# Designing a nanobody against BaeR

The target was the transcriptional regulatory protein BaeR from Chloroflexota, possibly just one domain of it.

Target sequence: MAIILYVEDHPPAQLLMGAVVAEMTIHTLITAGNGEQARQAALQHRPALYIVDLDLPDTDGVSLIRQLKQIHSASAVLVSAYAESVDVERLSGIVDAYLAKPLDPTDVAQIIEHTLTGSN

Starting nanobody, numbered sequentially along the chain: QVQLVESGGGSVQAGGSLRLSCAASGSVSSIKTSAWFRQAPGKGREGVAVIDLNTTYADAVKGRFTISQDNAKNTLYLQMNSLKPEDTAMYYCAANLFYALTSNRLRPSNFRYWGQGTQVTVSS

Modelled complex:
């Protein structure tokens, strides 16, 4: 069992991810609504996995992932609404996975388990 | 920095078989997703098969083509059986250093690294 930090400013999206994690995994989800809250959560909880939305009110998700890894190194997943606009060069070496919205619960559960079982 | 080099292309009569290979070099331990694409003259590049956490095939090749990989040799394969003239195309190997888990796994924009291609020609 591990702590997953989900960074997403939209409360219905936070609730949907919470349901996926609770129903399809054994892990615990904590949420942050912006980059500042996410950095504080990383310091306090030291999550084993970051799932970060690209569009956040105070920063972009790729920049935030870099900052979170400096606080506490863990696997990272980026979430975005538009896959074709994502710069695949920018993501290389930073993220372990990219999830395009609308999220498929099966894909979410698979990448969570893959990244957390591989990290031991 | 990943380099991909395809081989195994050629000419074959309809109903025949070919096996394509894609040798990967560079940061190969970081490859998470591998794929085959193809491009017929005057057409856009289209997805054939993808290996990520699962395997996805284009409808046109299901049951005839098999994607596989040998991690010890850093080589991706495409076994193509029951070939048709419509399979004539330049075949490209593609890879990513992360999983691109989208509703359309066969989209070319999901892939950062590309080989230069190998030609497959199927005559009737």
């Amino acid at each position: 069992m591990a702590i997953i930090l989900y960074v997403e400013d939209h409360p219905p999206a936070q609730l949907l991810m919470g349901a996926v994690v609770a129903e399809m995994t054994i892990h615990t989800l904590i949420t942050a609504g912006n980059g500042e809250q996410a950095r504080q959560a990383a310091l306090q909880h030291r999550p084993a996995l970051y799932i970060v939305d690209l569009d956040l009110p105070d920063t972009d998700g790729v920049s935030l992932i870099r900052q979170l890894k400096q606080i506490h190194s863990a696997s990272a997943v980026l979430v975005s609404a538009y896959a074709e606009s994502v710069d695949v060069e920018r993501l290389s070496g930073i993220v372990d996975a990219y999830l395009a919205k609308p999220l498929d619960p099966t894909d979410v559960a698979q990448i969570i388990e893959h990244t957390l079982t591989g990290s031991n | 920095q990943v380099q991909l080099v395809e081989s195994g292309g050629g000419s074959v009569q309809a109903g025949g078989s070919l096996r394509l290979s894609c040798a990967a070099s560079g940061s190969v331990s970081s490859i998470k997703t591998s794929a085959w694409f193809r491009q017929a003259p005057g057409k856009g590049r289209e997805g054939v098969a993808v290996i990520d956490l699962n395997t996805t095939y284009a409808d046109a090749v299901k049951g005839r083509f098999t994607i596989s990989q040998d991690n010890a040799k850093n080589t991706l394969y495409l076994q193509m059986n029951s070939l048709k003239p419509e399979d004539t195309a330049m075949y490209y190997c593609a890879a990513n250093l992360f999983y691109a888990l989208t509703s359309n796994r066969l989209r070319p924009s999901n892939f950062r690294y590309w080989g230069q291609g190998t030609q497959v020609t199927v005559s009737s």

All the structures and binding effects here were computed rather than measured, and they may be mistaken.

## CDR3 and its charged contacts

We began with Y99L, R107S and R112A, all in the binder's CDR3. Tyr99 made backbone hydrogen bonds with the target's Asp96 and Tyr98, lay against Ala97, Ile111 and His114, and hydrogen-bonded to that histidine. The binder's Arg107 and Arg112 formed salt bridges with Glu84 and Glu89, respectively. The variant was predicted to bind far less avidly than the incumbent, our best design so far. No reliable pose emerged. Losing a ring and both charges may have cost too much, but we could not apportion the blame.

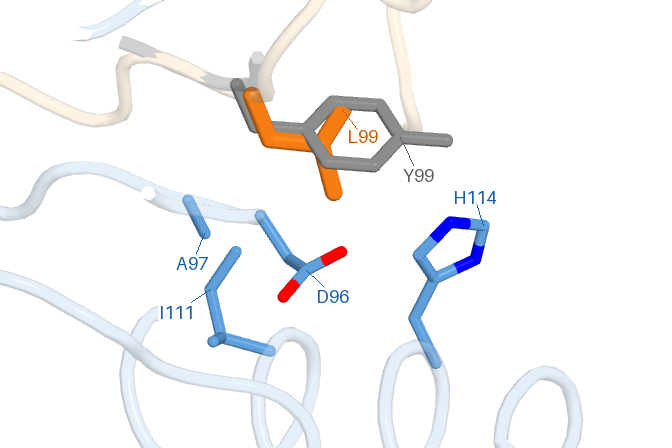
Y99L near the target's Asp96, Ala97, Ile111 and His114, with the old side chain gray, the new one orange and target residues blue. In every panel, a dashed line is a polar contact in that particular model; a bond that most other predictions lack is treated as absent in the text.

Next came F111Q, at a CDR3 phenylalanine that only grazed the target's Val88. Against the incumbent, this variant won on predicted affinity, and we carried it forward. Glutamine also just grazed Val88, while the binder's Asn96 now packed against that valine. A polar residue may have suited this peripheral position, although the contacts explained little.

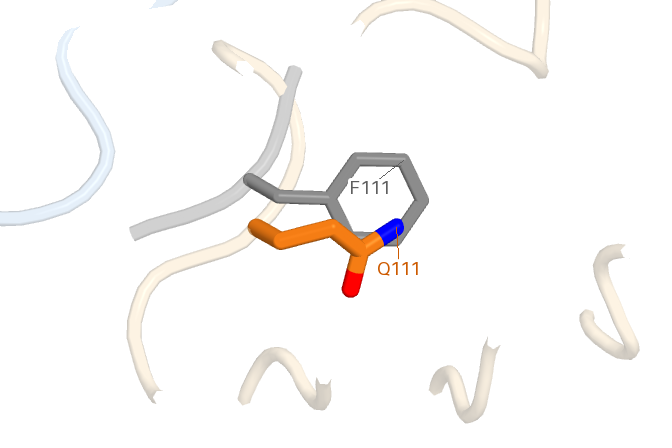
F111Q, with no target residue near enough to be drawn.

## CDR3 along the target's strand

The third step combined F98L, T102A and R105Y. The binder's Phe98 sat among the target's Val86, Val88, Leu91, Ser92, Val95, Asp96, Ala97 and Tyr98, a largely hydrophobic pocket. Thr102 touched the target's Tyr98 and Ala100, and Arg105 formed a salt bridge with its Asp107. These edits were expected to lower affinity sharply. The model could not place the binder with confidence, and either reduced packing or the missing charge could have contributed.

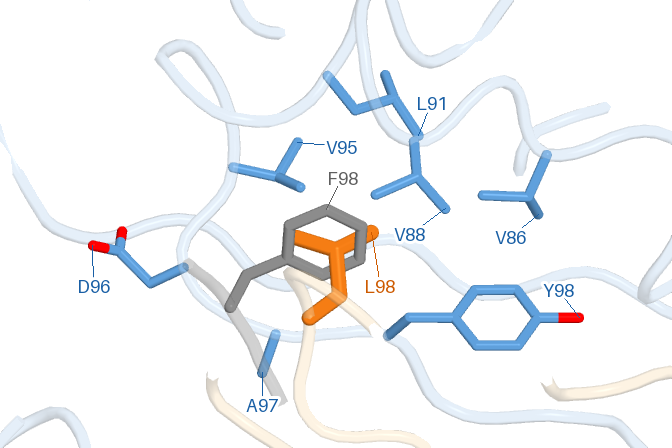
F98L among the target's Val86, Val88, Leu91, Val95 and Tyr98.

We then tried N96H, Y99F and L101I. The binder's Asn96 touched Val88, and Tyr99 still lay along the target's strand. Leu101 paired its backbone with the target's Tyr98 and Ala100 and rested against Leu99 and Asp107. This variant looked likely to bind much less avidly than the incumbent, and it had no dependable pose. The edits sounded conservative, but removing a hydroxyl or moving a branch closer to the backbone can matter in a tight fit. None was isolated.

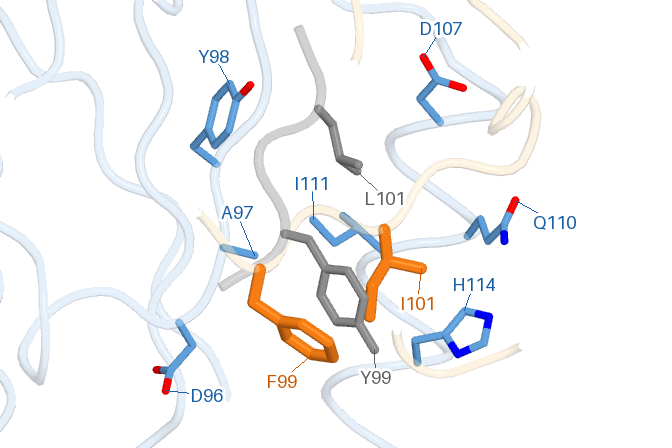
Y99F and L101I beside the target's Asp96, Ala97, Tyr98, Asp107 and Ile111.

The fifth step brought L97G, L101F and R107S. The binder's Leu97 had no lasting target contact, Leu101 lay on the target's Leu99 and Asp107, and Arg107 touched Glu84 and hydrogen-bonded to the backbones of Ala83 and Glu84. The variant won on computed affinity and became the incumbent, with all three edits retained.

Phe101 kept the backbone pairing and also reached the target's Ile111. Gly97 stayed out of contact, and Ser107 only brushed Glu84. Meanwhile, the binder's Thr102 exchanged Ala100 for Val86, and Ser103 gained packing and a backbone hydrogen bond with Ala83. The larger ring may have filled the space between strand and helix while the loop settled differently, but the credit belonged to the set.

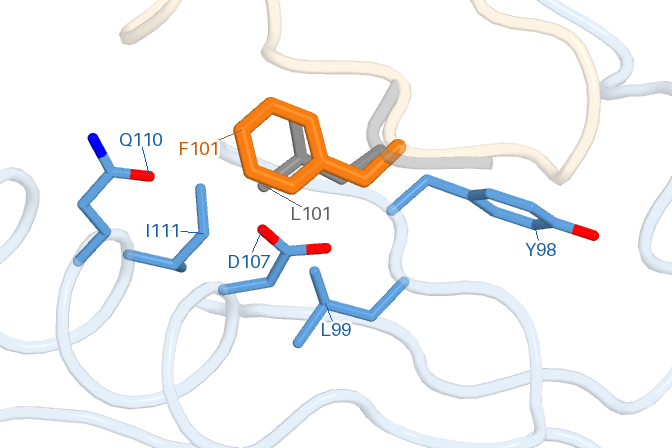
L101F beside the target's Tyr98, Leu99, Asp107, Gln110 and Ile111.

Then came F98M alone, replacing the binder's ring in the pocket around Val88 and Leu91. It was expected to lower affinity greatly. Methionine still touched the target's Leu91, Val95, Ala97 and Tyr98, but lost Val86, Val88, Ser92 and Asp96. Packing by the binder's Thr102 on Val86 and Ser103 on Ala83 also went, and a new salt bridge from its Lys32 to Asp96 did not compensate. A slender chain probably could not fill the space of a broad ring.

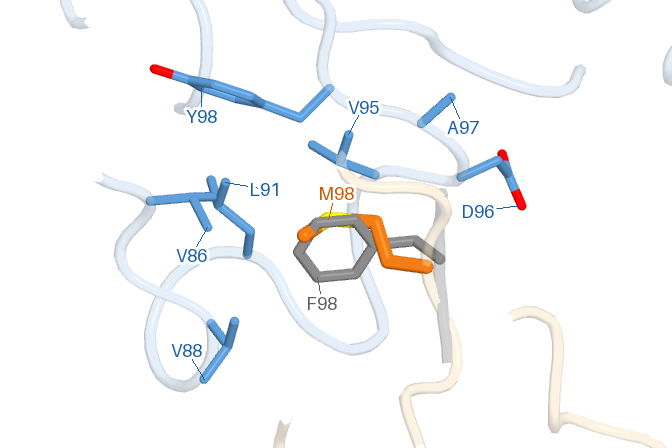
F98M among the target's Val86, Val88, Leu91, Val95 and Tyr98.

Next door, we tried Y99T. In this incumbent, the binder's Tyr99 paired with the backbone of the target's Asp96 and Tyr98 and leaned on Ala97 and Ile111. The variant was predicted to bind far less avidly, with no trustworthy pose. Threonine has the same backbone groups available, so the result suggested that the tyrosine side chain mattered, perhaps by spanning strand and helix.

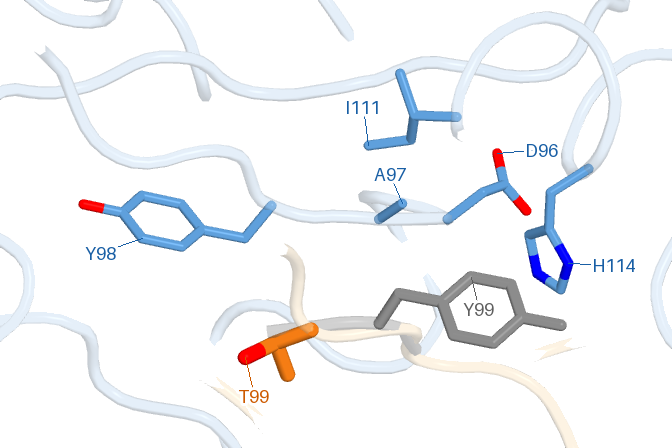
Y99T near the target's Asp96, Ala97, Tyr98, Ile111 and His114.

The eighth step, F98I, put a branched aliphatic residue in place of the binder's pocket-filling phenylalanine. Against the incumbent, it lost heavily on predicted affinity. The nanobody adopted a different pose, with Ile98 against the target's Gln110, Ile111 and His114. Hydrophobicity alone was apparently not enough to hold the original arrangement.

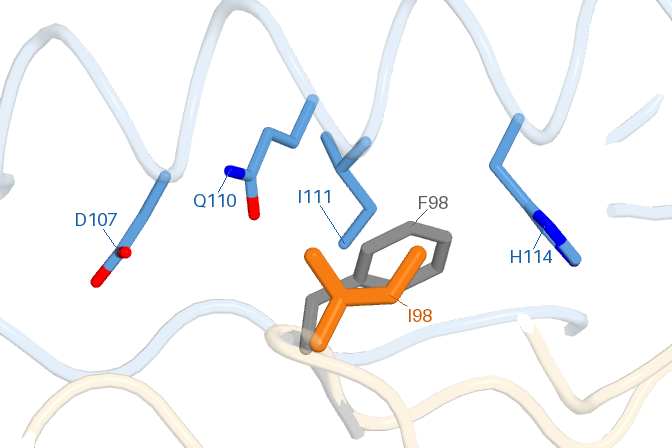
F98I with the designs superimposed, showing the target's Asp107, Gln110, Ile111 and His114.

## The middle of CDR3 and its aromatic residues

We moved along the loop to N104I, where the binder's asparagine made no persistent contact with the target. The edit was expected to reduce affinity drastically, and no credible pose was found. The contacts did not explain this. Asparagine can adopt turn geometries that isoleucine resists, so it may have been shaping the loop.

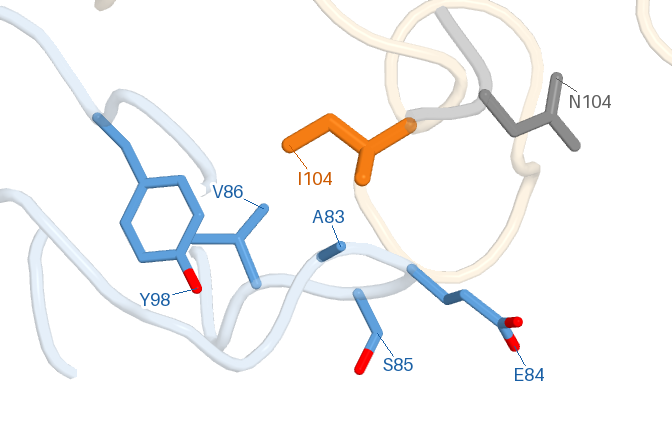
N104I with the designs superimposed, showing the target's Ala83, Glu84, Ser85, Val86 and Tyr98.

The tenth step joined Y99L with F101L and Q111F, the latter two restoring starting residues. The binder's Tyr99 and Phe101 both paired with the target's backbone and touched its Ile111, while Gln111 skimmed Val88. The variant looked likely to bind much less avidly than the incumbent. Both leucines kept the backbone bonds and packing partners, Leu99 added the target's His114, and Phe111 still only skimmed Val88. However, Thr102 lost Val86, and Ser103 lost its hold on Ala83. Smaller side chains may have reached the same neighbors while seating the loop less well, though no edit was separated out.

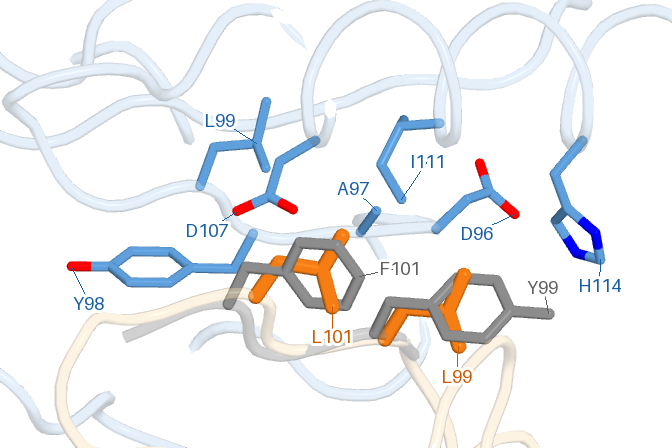
F101L and Y99L beside the target's Ala97, Tyr98, Leu99, Asp107, Ile111 and His114.

Then we took F98L by itself, at the binder's ring lying between the target's Val88, Leu91 and Tyr98. It lost by a wide margin on modelled affinity. Of the pocket residues, leucine retained only Leu91. The binder's Thr102 slipped from Val86 to Ala100 and Ser103 let go of Ala83, although Lys32 gained a salt bridge with Asp96. As with methionine and isoleucine, an aliphatic side chain seemed a poor match for this pocket.

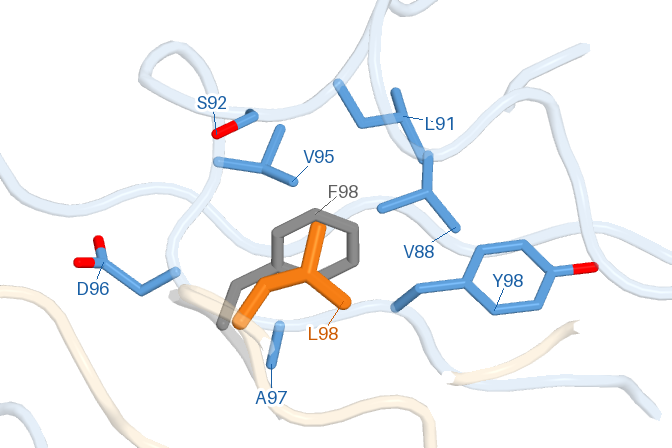
F98L among the target's Val88, Leu91, Ser92, Val95 and Tyr98.

The twelfth step changed the binder's aromatic trio with F98W, Y99A and F101Y. Phe98 occupied the pocket, while Tyr99 and Phe101 followed the target's strand and touched Ile111. Together, the edits were expected to lower affinity severely, and the pose was left unresolved. Removing the ring at position 99 might have sufficed, given the threonine result, so we learned little about tryptophan at 98 or tyrosine at 101.

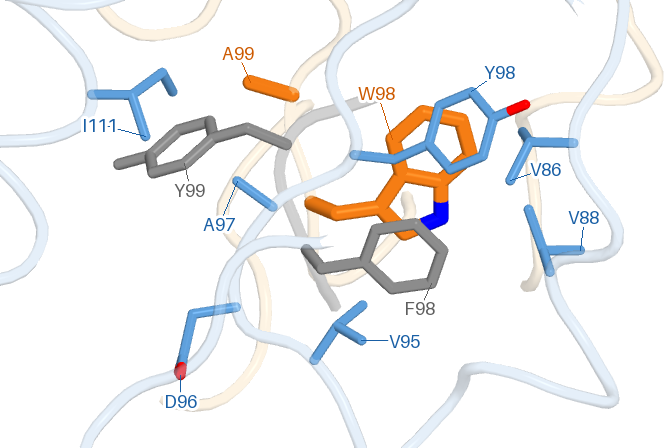
F98W and Y99A with the designs superimposed, showing the target's Val86, Val88, Val95, Tyr98 and Ile111.

## CDR2 and the target's helix

In CDR2, we tried N54R at an asparagine that hydrogen-bonded to the target's Gln110. The variant was predicted to bind about as well as the incumbent, which we kept. Arginine preserved that bond and added a salt bridge with the target's Asp107, while the binder's Thr102 shifted from Val86 to Ser85. Exposed salt bridges often yield little because the charges must give up water, and that may have applied here.

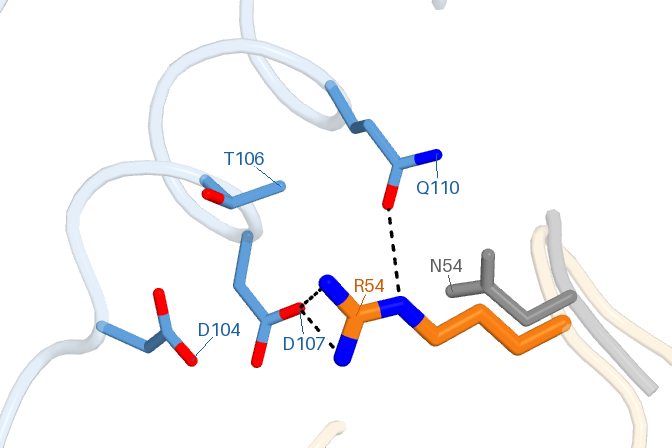
N54R near the target's Asp104, Thr106, Asp107 and Gln110.

Next were L53G in CDR2, with N96H and S109P in CDR3. The binder's Leu53 rested on the target's helical Gln110, Ile111 and His114. Asn96 only brushed Val88, and Ser109 lay lightly against Glu84, Ser85, Val86 and Val88. The variant lost badly on predicted affinity and could not be placed reliably. Glycine removed a hydrophobic side chain and proline may have strained the loop, but the histidine could also have contributed.

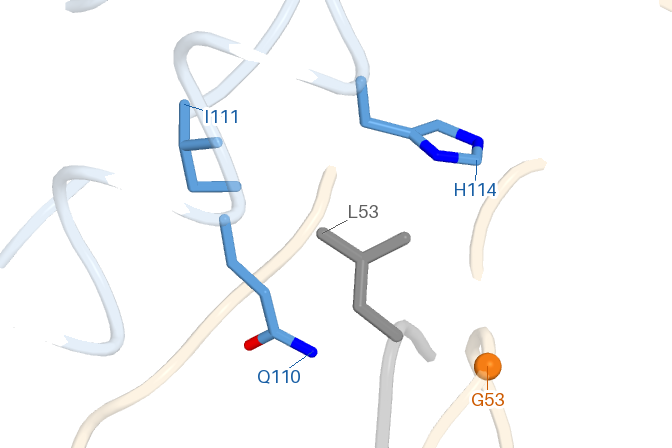
L53G with the designs superimposed, showing the target's Gln110, Ile111 and His114.

N54H followed, again at the binder's hydrogen bond to Gln110. It was expected to leave affinity essentially intact, and the incumbent stayed. Histidine made the bond too. Asparagine, arginine and histidine all served, suggesting that this position had room for varied polar side chains.

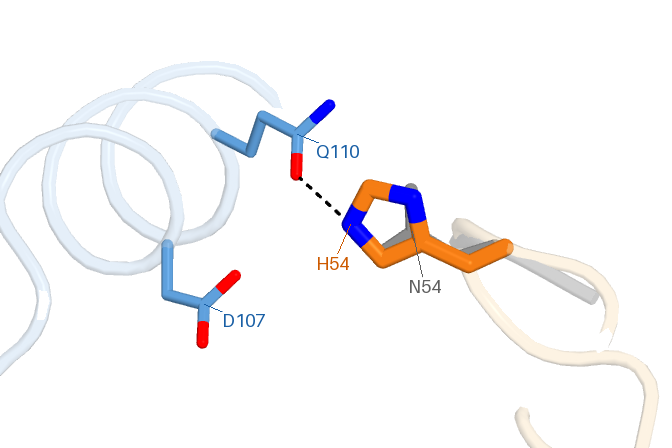
N54H beside the target's Asp107 and Gln110.

## The far end of CDR3

The sixteenth step was R112A alone. The binder's Arg112 lay against the target's Val88, formed a salt bridge with Glu89 and hydrogen-bonded to Ser92. The variant looked likely to bind far less avidly than the incumbent. Alanine retained only Val88. Thr102 again lost Val86 and Ser103 lost Ala83, and the salt bridge that appeared between the binder's Lys32 and the target's Asp96 did not make up the difference. Arginine's combination of reach, charge and hydrogen bonding probably secured this end of the loop.

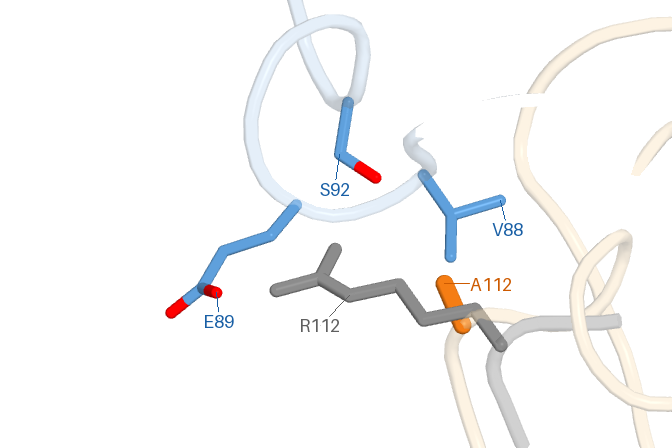
R112A beside the target's Val88, Glu89 and Ser92.

We then combined T102Y, N110L and R112A. The binder's Thr102 touched the target's Val86 and Tyr98, Asn110 grazed Val86 and Val88, and Arg112 held Glu89 and Ser92. Against the incumbent, the variant lost heavily on computed affinity. The pose changed: Tyr102 met the target's Asp96 and His114 and hydrogen-bonded to Thr115, Leu110 touched His114, and Ala112 lay by Thr106 and Asp107. Since R112A alone had kept the pose, the other edits probably contributed to the move.

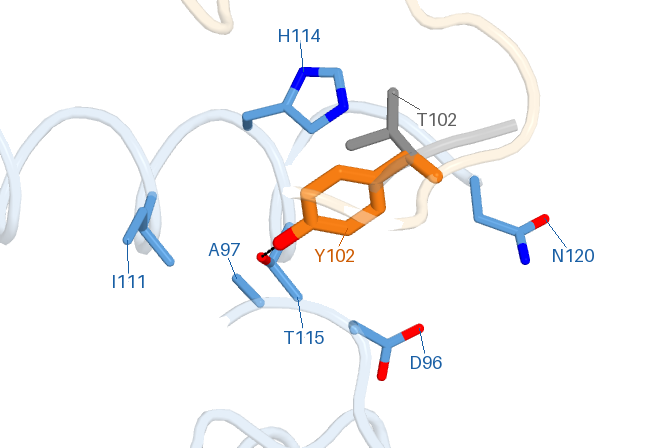
T102Y with the designs superimposed, showing the target's Asp96, Ala97, Ile111, His114 and Thr115.

## The interface as a whole

The best design overall came from the fifth step and carried L97G, L101F, R107S and F111Q. Its interface was modelled confidently, and it was predicted to bind far better than the starting nanobody.

Final sequence: QVQLVESGGGSVQAGGSLRLSCAASGSVSSIKTSAWFRQAPGKGREGVAVIDLNTTYADAVKGRFTISQDNAKNTLYLQMNSLKPEDTAMYYCAANGFYAFTSNRLSPSNQRYWGQGTQVTVSS

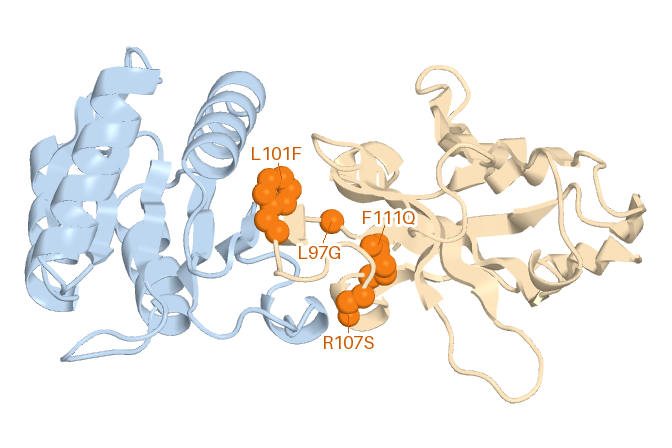
The final complex, with the target pale blue, the binder pale orange and side chains differing from the start shown as orange spheres.

So what did this target want? The predictions favored a CDR3 that paired its backbone with the target's Asp96, Tyr98 and Ala100, with aromatic side chains alongside. The clearest preferences were for phenylalanine at binder position 98, filling the hydrophobic pocket, and arginine at 112, engaging Glu89 and Ser92. Tyr99 and Phe101 both reached the target's Ile111, although the case for Phe101 rested on combined edits.

Around that core, the favored design kept the binder's Thr102 on Val86, Ser103 on Ala83, Arg105 paired with Asp107 and Leu53 on the helix, none of them tested alone. Position 54 accepted several polar residues able to bond with Gln110, and glutamine was preferred to phenylalanine at binder position 111.

The predictions argued against aliphatic replacements for the binder's Phe98, shrinking Tyr99 or Arg112, and putting isoleucine at 104, despite that position's lack of steady contacts. They gave no clear reward for an extra salt bridge at the edge, and favored keeping the pocket filled and the loop seated.